Designing a minibinder against GDP-mannose mannosyl hydrolase

How does a small protein grip a surface where oily and charged side chains lie side by side? This site on GDP-mannose mannosyl hydrolase from Nitrososphaerota mixes leucine and valine with arginine, lysine and glutamate, across helices and strands. All structures and outcomes here come from computation, not from an assay.

Target sequence: MFEERRAVAAASALVEREGAVLLVKRGRMPARGKWSLPGGAVRWEEPIRNAVVREVLEETGVLIEVGQVLDVVDVFYREGGQLLYHYVVVCFAGKYLRGDLKPGSDAEDARWVQTNDLRNYDITPTAWKVITRVLGIKQ

Starting binder, 81 residues: MEIKPIAIEARKNEDSDDPTLYLAFRVRKDGRKKYYVFILDIPNPDKEKIKKLIDEIVEEAEKNDNLEAIMSVKSYIKEKL

This is the structural model for those sequences.
């Protein structure tokens, strides 16, 4: 008997505040050292909307109100031709409720980045696509 | 085990007259910390009453080293309101 590999369900949030977007710098693979939307894997028995609120809180110290689904994306990561990670990520709109930035968990850093400054950050392609589409920013 | 309620936030619900309550807990056990979030719609939330109910659940969970008390917070609050 063998086990079939399965994709992992995850959630992320696009959080805007005062013309800025909340970004986290990844401290782990996949994409360690790149910036992305805060988020992470859904736990067993955890509703996905709870998961995104929890992950944003863990990684950034920020509490959000979870809104509508903005996108569903696949995140693939290969190394040496082998697929190492496959996440199915539901990206939510997140409304800032409260909290000062306190990077934590798997996040190396967390920042509010003004939309005019986003191009100065090495943002993951999947995060960049969602951000630019939702905010109407030219790529 | 140490449990800290770190958020109790009620928000207007566009789909219902009942506000949506956001609860967040930080749990420390064996040198590790883990966060738990619960979201529920509650009629006429009384923040003081809800805080008291949360304090009761936290006390039970810490006293008995029983995380399941926290996992049942939604049911407990709905039952007592």
């Amino acid at each position: 008997m063998f086990e079939e590999r399965r994709a992992v369900a995850a959630a992320s949030a696009l959080v805007e505040r005062e013309g800025a977007v909340l970004l986290v710098k990844r401290g782990r693979m996949p994409a360690r050292g790149k910036w992305s939307l805060p988020g992470g894997a859904v736990r067993w028995e955890e509703p996905i909307r709870n998961a995104v609120v929890r992950e944003v809180l863990e990684e950034t110290g920020v509490l959000i109100e979870v809104g509508q689904v903005l996108d569903v994306v696949d995140v693939f990561y290969r190394e040496g031709g082998q697929l190492l990670y496959h996440y199915v990520v539901v990206c939510f709109a997140g409304k800032y409720l409260r909290g000062d930035l306190k990077p934590g968990s798997d996040a190396e850093d967390a920042r509010w980045v003004q939309t005019n400054d986003l191009r100065n950050y090495d943002i993951t392609p999947t995060a960049w696509k969602v951000i630019t589409r939702v905010l109407g920013i030219k790529q | 085990m140490e449990i800290k309620p770190i958020a109790i936030e009620a928000r207007k619900n566009e789909d219902s007259d009942d506000p949506t309550l956001y609860l967040a807990f930080r749990v420390r056990k064996d040198g590790r910390k883990k966060y738990y979030v619960f979201i529920l719609d509650i009629p006429n939330p009384d923040k003081e009453k809800i805080k008291k109910l949360i304090d009761e659940i936290v006390e039970e969970a810490e006293k008995n080293d029983n995380l399941e008390a926290i996992m049942s917070v939604k049911s407990y609050i709905k039952e007592k309101l």

Each round is compared with the working design, the best so far, and its swaps are kept only where stated. Target residues are always marked as such; all others are the binder's.

1. How do glutamine in place of Ala7, threonine in place of Tyr35 and aspartate in place of Val37 look for binding? Very poor; predicted binding deteriorates sharply, and no reliable pose emerges. On strand 1, Ala7 had touched target Leu63; on strand 3, Tyr35 met target Leu57 and Glu58, and Val37 met target Val53 and Arg54. Burying aspartate's charge may contribute.

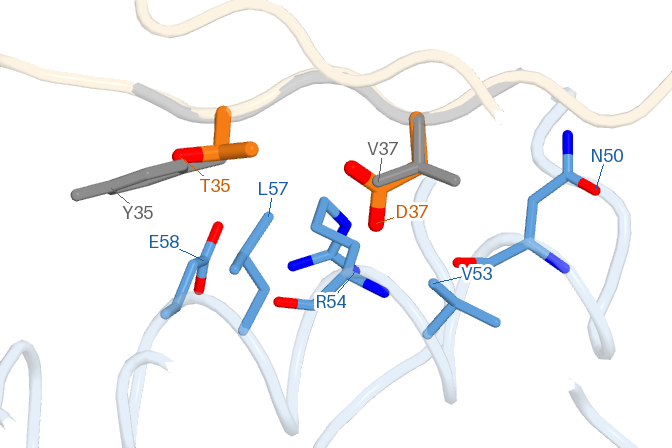
Aspartate in place of Val37 and threonine in place of Tyr35, overlaid on the earlier pose near target Val53 and Glu58, with old side chains gray, new ones orange and target residues blue. These views use one predicted model apiece and draw its polar contacts as dashes; only those that persist from model to model count as bonds in the text.

2. With tyrosine in place of Glu9, lysine in place of Arg11, tyrosine in place of Pro19 and lysine in place of Pro43, how well does the binder bind? Better, the prediction says, and all four swaps are kept. On strand 1, Glu9 touched target Leu63 and formed a salt bridge with target Arg98; Tyr9 rests against both and adds target Leu97. Lys11 preserves the salt bridge to target Glu65, while positions 19 and 43 make no lasting contact. The ring's broader coverage plausibly helps, though no swap is isolated.

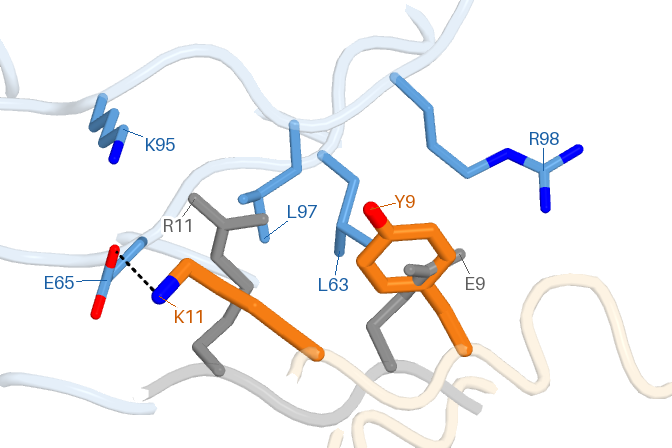
Lysine in place of Arg11 and tyrosine in place of Glu9, with target Leu63, Glu65, Leu97 and Arg98.

3. Methionine in place of Ile6, alanine in place of Tyr9, leucine in place of Tyr22 and glutamate in place of Lys34 improve predicted binding: agree or disagree? Disagree; it is far worse, with no dependable pose. Tyr9 and strand 2's Tyr22 both covered target Leu63 and Leu97, so losing both rings may leave too little to grip those leucines.

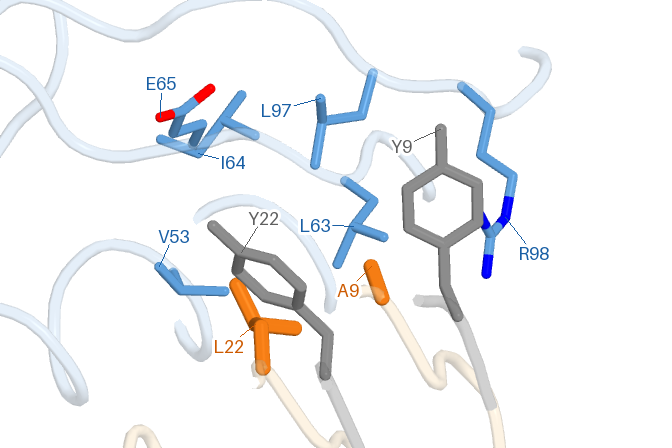
Leucine in place of Tyr22 and alanine in place of Tyr9, with target Leu63 and Leu97.

4. How do valine in place of Ala7, arginine in place of Lys34 and lysine in place of Asp41 look? Promising: predicted binding improves, and all three join the working design. Ala7 had no stable contact, whereas the larger Val7 reaches target Leu57 and Leu63, the likeliest source of the gain. On strand 3, Arg34 remains a positive charge near target Arg43, and position 41 stays unengaged.

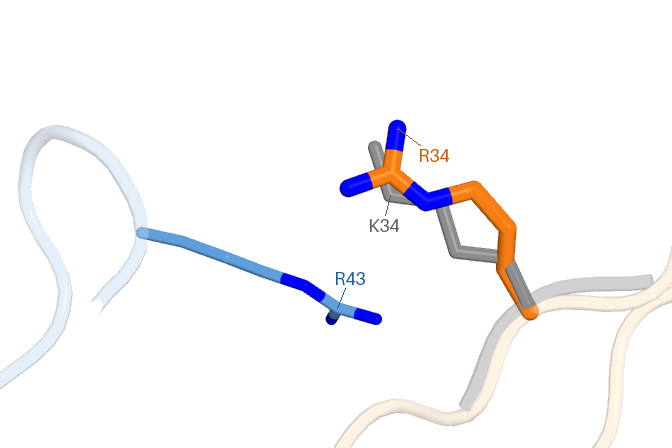
Arginine in place of Lys34, with target Arg43.

5. With leucine in place of Ile6, alanine in place of Val7, methionine in place of Lys11 and valine in place of loop residue Glu14, how well does it bind? Less well, by prediction. Leu6 still meets target Leu57 and adds a backbone hydrogen bond to target Arg98. However, Ala7 only grazes the surface and neutral Met11 loses the salt bridge to target Glu65; either could explain the decline.

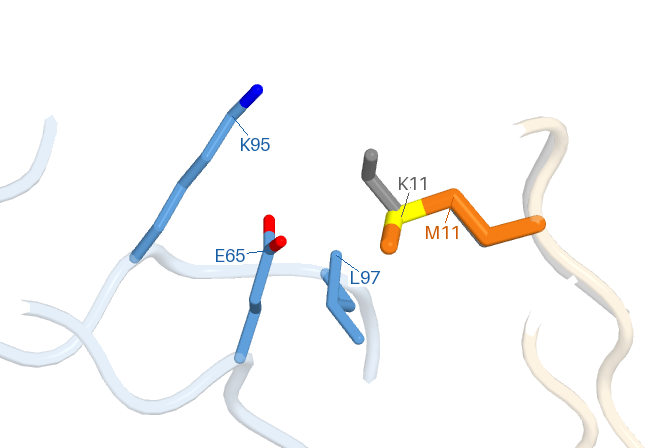
Methionine in place of Lys11, with target Glu65, Lys95 and Leu97.

6. Tryptophan in place of Tyr9, phenylalanine in place of Tyr22 and histidine in place of Tyr35 improve predicted binding: agree or disagree? Disagree; it worsens. Trp9 and Phe22 keep the same partners, but the smaller His35 loses target Arg54. Val7 also lets go of target Leu63, and Ile39 of target Asn50, suggesting that ring shape affects the wider fit.

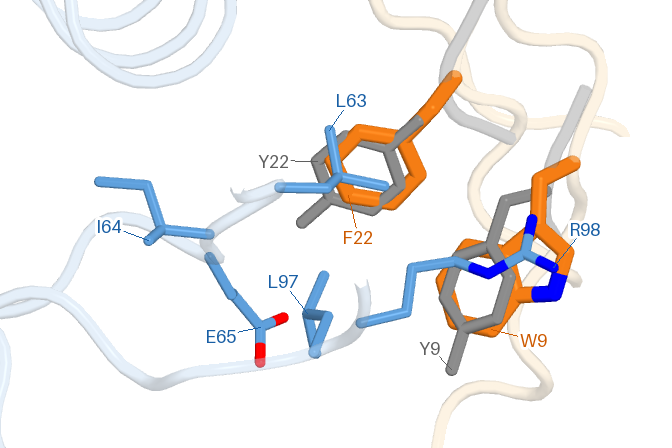
Tryptophan in place of Tyr9 and phenylalanine in place of Tyr22, with target Leu63, Leu97 and Arg98.

7. How do threonine in place of Ser16, phenylalanine in place of Leu40 and lysine in place of Met71 look? Unremarkable, with predicted binding about unchanged. These positions, in a loop, strand 3 and helix 2 respectively, make no sustained contact before or after.

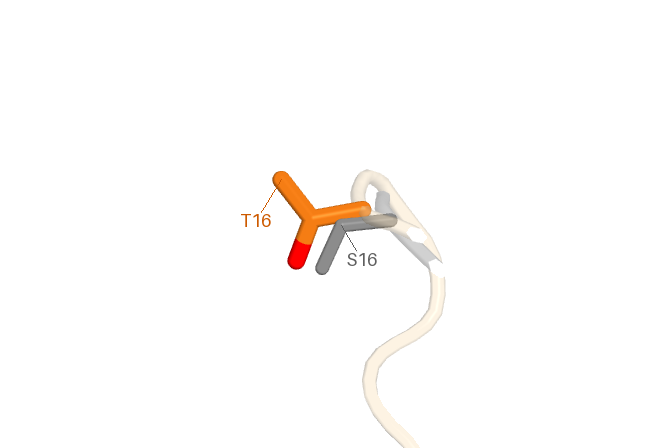
Threonine in place of Ser16, with no target residue near enough to draw.

8. With proline in place of Lys11, phenylalanine in place of Glu14 and threonine in place of Val37, how well does it bind? Far less well, by prediction, and its placement is uncertain. Proline removes the charge that paired with target Glu65 and may distort strand 1, while threonine adds a hydroxyl where valine met target Val53.

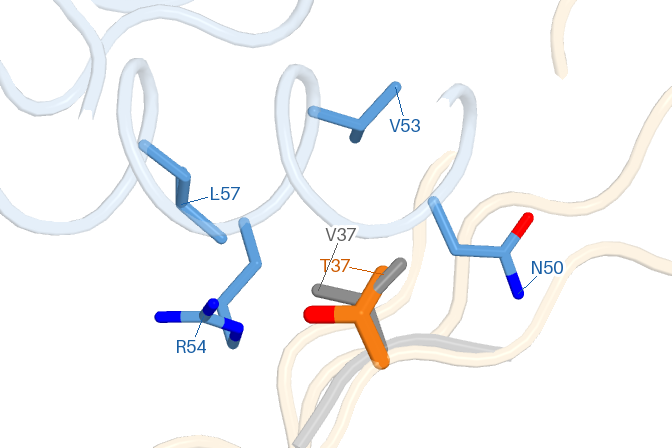
Threonine in place of Val37, overlaid on the earlier pose near target Val53 and Arg54.

9. Aspartate in place of Val7, tryptophan in place of Tyr22 and valine in place of Ile39 improve predicted binding: agree or disagree? Disagree; it worsens. Asp7 gains a salt bridge to target Arg98, and Trp22 a hydrogen bond to target Ile64's backbone. Yet Asp7 leaves target Leu57 and Leu63, and the shorter Val39 on strand 3 loses target Val53. The new polar bonds apparently cannot repay the lost packing.

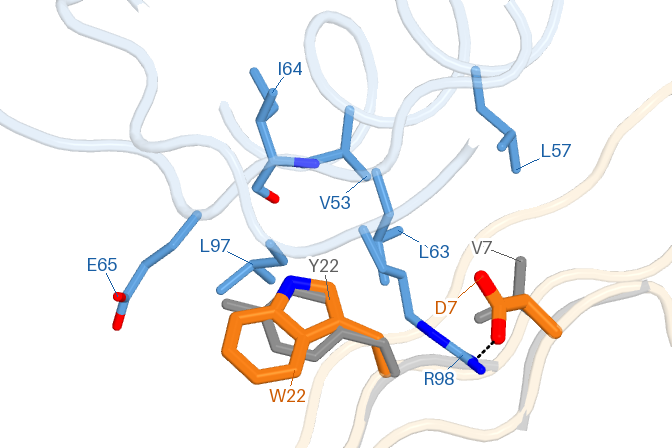
Tryptophan in place of Tyr22 and aspartate in place of Val7, with target Leu57, Leu63, Ile64 and Arg98.

10. How do glutamine in place of Glu14, proline in place of Tyr22, leucine in place of Ala24 and isoleucine in place of Arg34 look? Very poor; predicted binding falls steeply, with no convincing pose. Proline removes a ring from target Leu63 and Leu97 and may disrupt strand 2, where Leu24 also adds bulk near target Leu57.

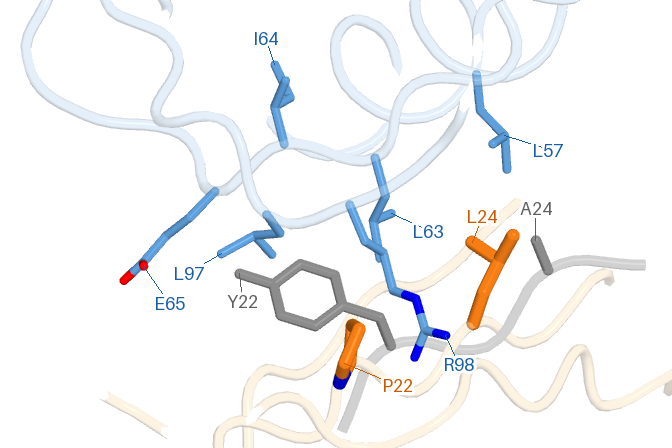
Proline in place of Tyr22 and leucine in place of Ala24, with target Leu57, Leu63 and Leu97.

11. With methionine in place of Ile6, alanine in place of Val7 and proline in place of Ala24, how well does it bind? It is expected to bind far less well. Met6 and Pro24 both touch target Leu57, but Ala7 gives up target Leu57 and Leu63, and Tyr35 loses target Arg54. Proline, lacking a backbone amide hydrogen, may also weaken the sheet.

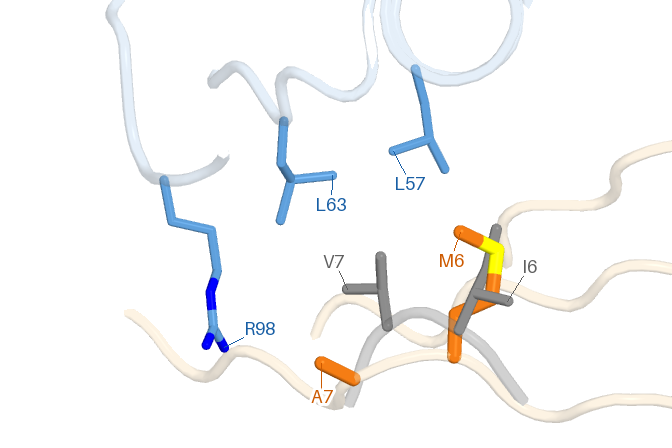
Alanine in place of Val7 and methionine in place of Ile6, with target Leu57, Leu63 and Arg98.

12. Glutamine in place of Lys11, arginine in place of Tyr22, glycine in place of Ala24 and leucine in place of Ile39 improve predicted binding: agree or disagree? Disagree; it is far worse, and the pose is unresolved. Glutamine cannot form the salt bridge to target Glu65, and charged arginine probably suits target Leu63 and Leu97 less than tyrosine does.

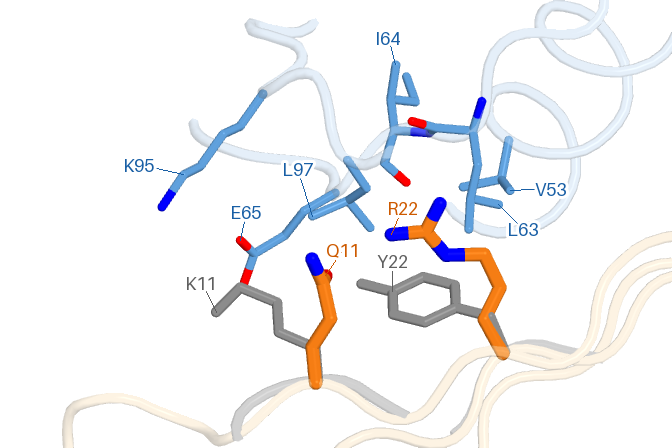
Arginine in place of Tyr22 and glutamine in place of Lys11, overlaid on the earlier pose near target Leu63, Glu65 and Leu97.

13. How do glutamate in place of Tyr9, tryptophan in place of Arg34 and arginine in place of Tyr35 look? Very poor; predicted binding deteriorates greatly. Glu9 regains its salt bridge with target Arg98 but loses target Leu97, and Trp34 finds no lasting partner. Arg35 loses target Arg54, perhaps through charge repulsion.

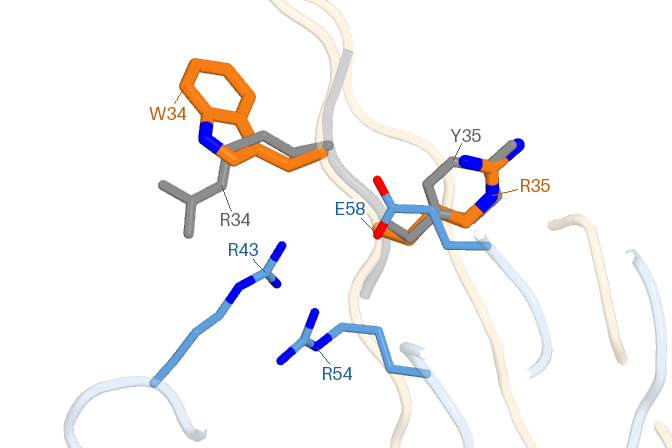
Arginine in place of Tyr35 and tryptophan in place of Arg34, with target Arg43, Arg54 and Glu58.

14. With histidine in place of Asn13, threonine in place of Tyr35, threonine in place of Ile39 and glutamate in place of Ser75, how well does it bind? Less well, by prediction. Thr35 keeps tyrosine's partners and adds a hydrogen bond to target Glu58, but Thr39 loses target Val53 and only brushes target Asn50. Positions 13 and 75 stay unengaged, so the smaller strand 3 side chains are the likelier cause.

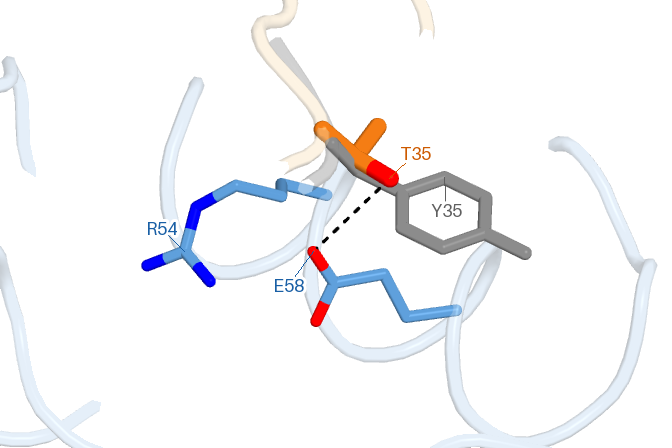
Threonine in place of Tyr35, with target Arg54 and Glu58.

15. Glutamate in place of Lys4, threonine in place of Tyr35 and serine in place of Val73 improve predicted binding: agree or disagree? Disagree; it worsens. Thr35 keeps the same partners, and neither position 4 on strand 1 nor 73 on helix 2 engages the target, so the contacts leave this unexplained. Threonine may bury less surface, or Ser73 may loosen the fold.

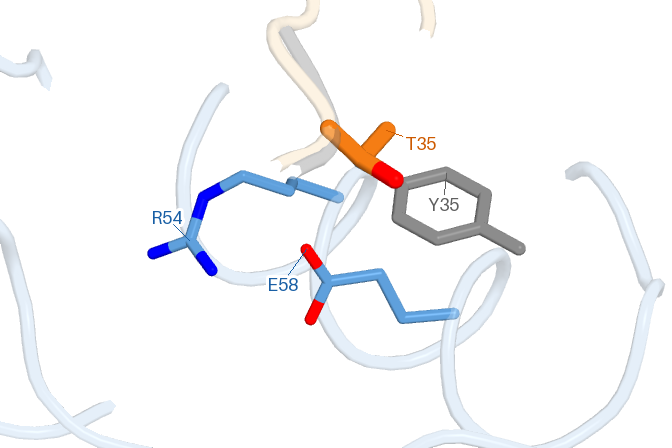
Threonine in place of Tyr35, beside target Arg54 and Glu58.

16. How do asparagine in place of Arg34, tryptophan in place of Tyr36 and asparagine in place of Val37 look? Very poor; predicted binding drops sharply, leaving no trustworthy pose. Arg34 and Tyr36 lay near target Arg43 with little contact, so suspicion falls on polar Asn37, where valine had rested against target Val53 and Arg54.

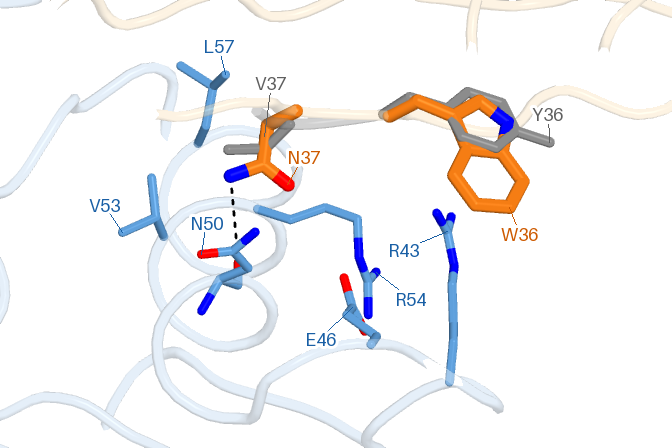
Asparagine in place of Val37 and tryptophan in place of Tyr36, with target Arg43, Val53 and Arg54.

17. With arginine in place of Tyr35, serine in place of Tyr36 and methionine in place of Ile39, how well does it bind? Far less well, by prediction, and the binder moves. Arg35 trades its backbone hydrogen bond to target Arg43 for bonds to the backbone of target Glu58 and Glu59, and Met39 adds target Arg54. Meanwhile Val7 loses target Leu63 and Lys11 loses target Leu97, suggesting that strand 3's new contacts come at strand 1's expense.

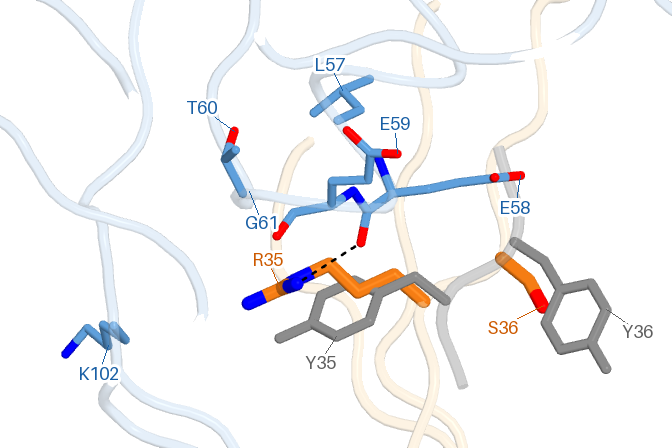
Arginine in place of Tyr35 and serine in place of Tyr36, with the old binder overlaid on the new pose near target Glu58, Glu59 and Thr60.

18. Aspartate in place of Lys11, isoleucine in place of Ala24 and lysine in place of Tyr35 improve predicted binding: agree or disagree? Disagree; it is far worse. Asp11 disengages, plausibly repelled by target Glu65. Ile24 and Lys35 reach target Leu57, but Lys35 loses target Arg54, Val7 loses both its leucine partners, and Tyr9 slips off target Leu63.

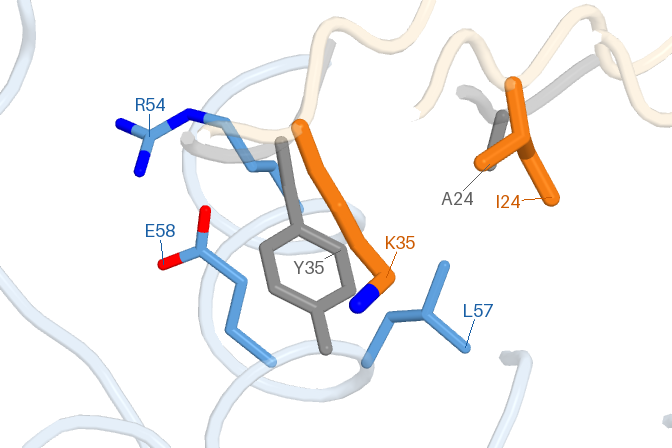
Lysine in place of Tyr35 and isoleucine in place of Ala24, with target Arg54, Leu57 and Glu58.

The best design carries the swaps of rounds 2 and 4. It has a confidently modelled interface and is predicted to bind far better than the start.

Final sequence: MEIKPIVIYAKKNEDSDDYTLYLAFRVRKDGRKRYYVFILKIKNPDKEKIKKLIDEIVEEAEKNDNLEAIMSVKSYIKEKL

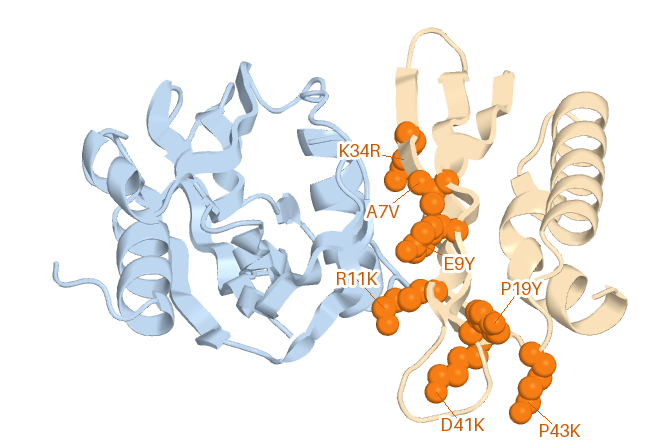
The final complex, target pale blue and binder pale orange, with side chains that differ from the start as orange spheres.

What does this target want? The predictions favor covering its hydrophobic residues: branched nonpolar Ile6 and Val7 on target Leu57, tyrosines at 9 and 22 over target Leu63 and Leu97, and nonpolar Val37 and Ile39 against target Val53. They also favor a positive side chain at 11 for target Glu65, and tyrosine at 35 across target Arg54 and Glu58, with a backbone hydrogen bond to target Arg43.

Because the swaps come in groups, each preference is an inference. Still, the predictions weigh against prolines at 11, 22 or 24, polar residues at 37 or 39, a negative charge at 7, 9 or 11, a positive one at 22 or 35, and giving up hydrophobic packing for an extra polar bond.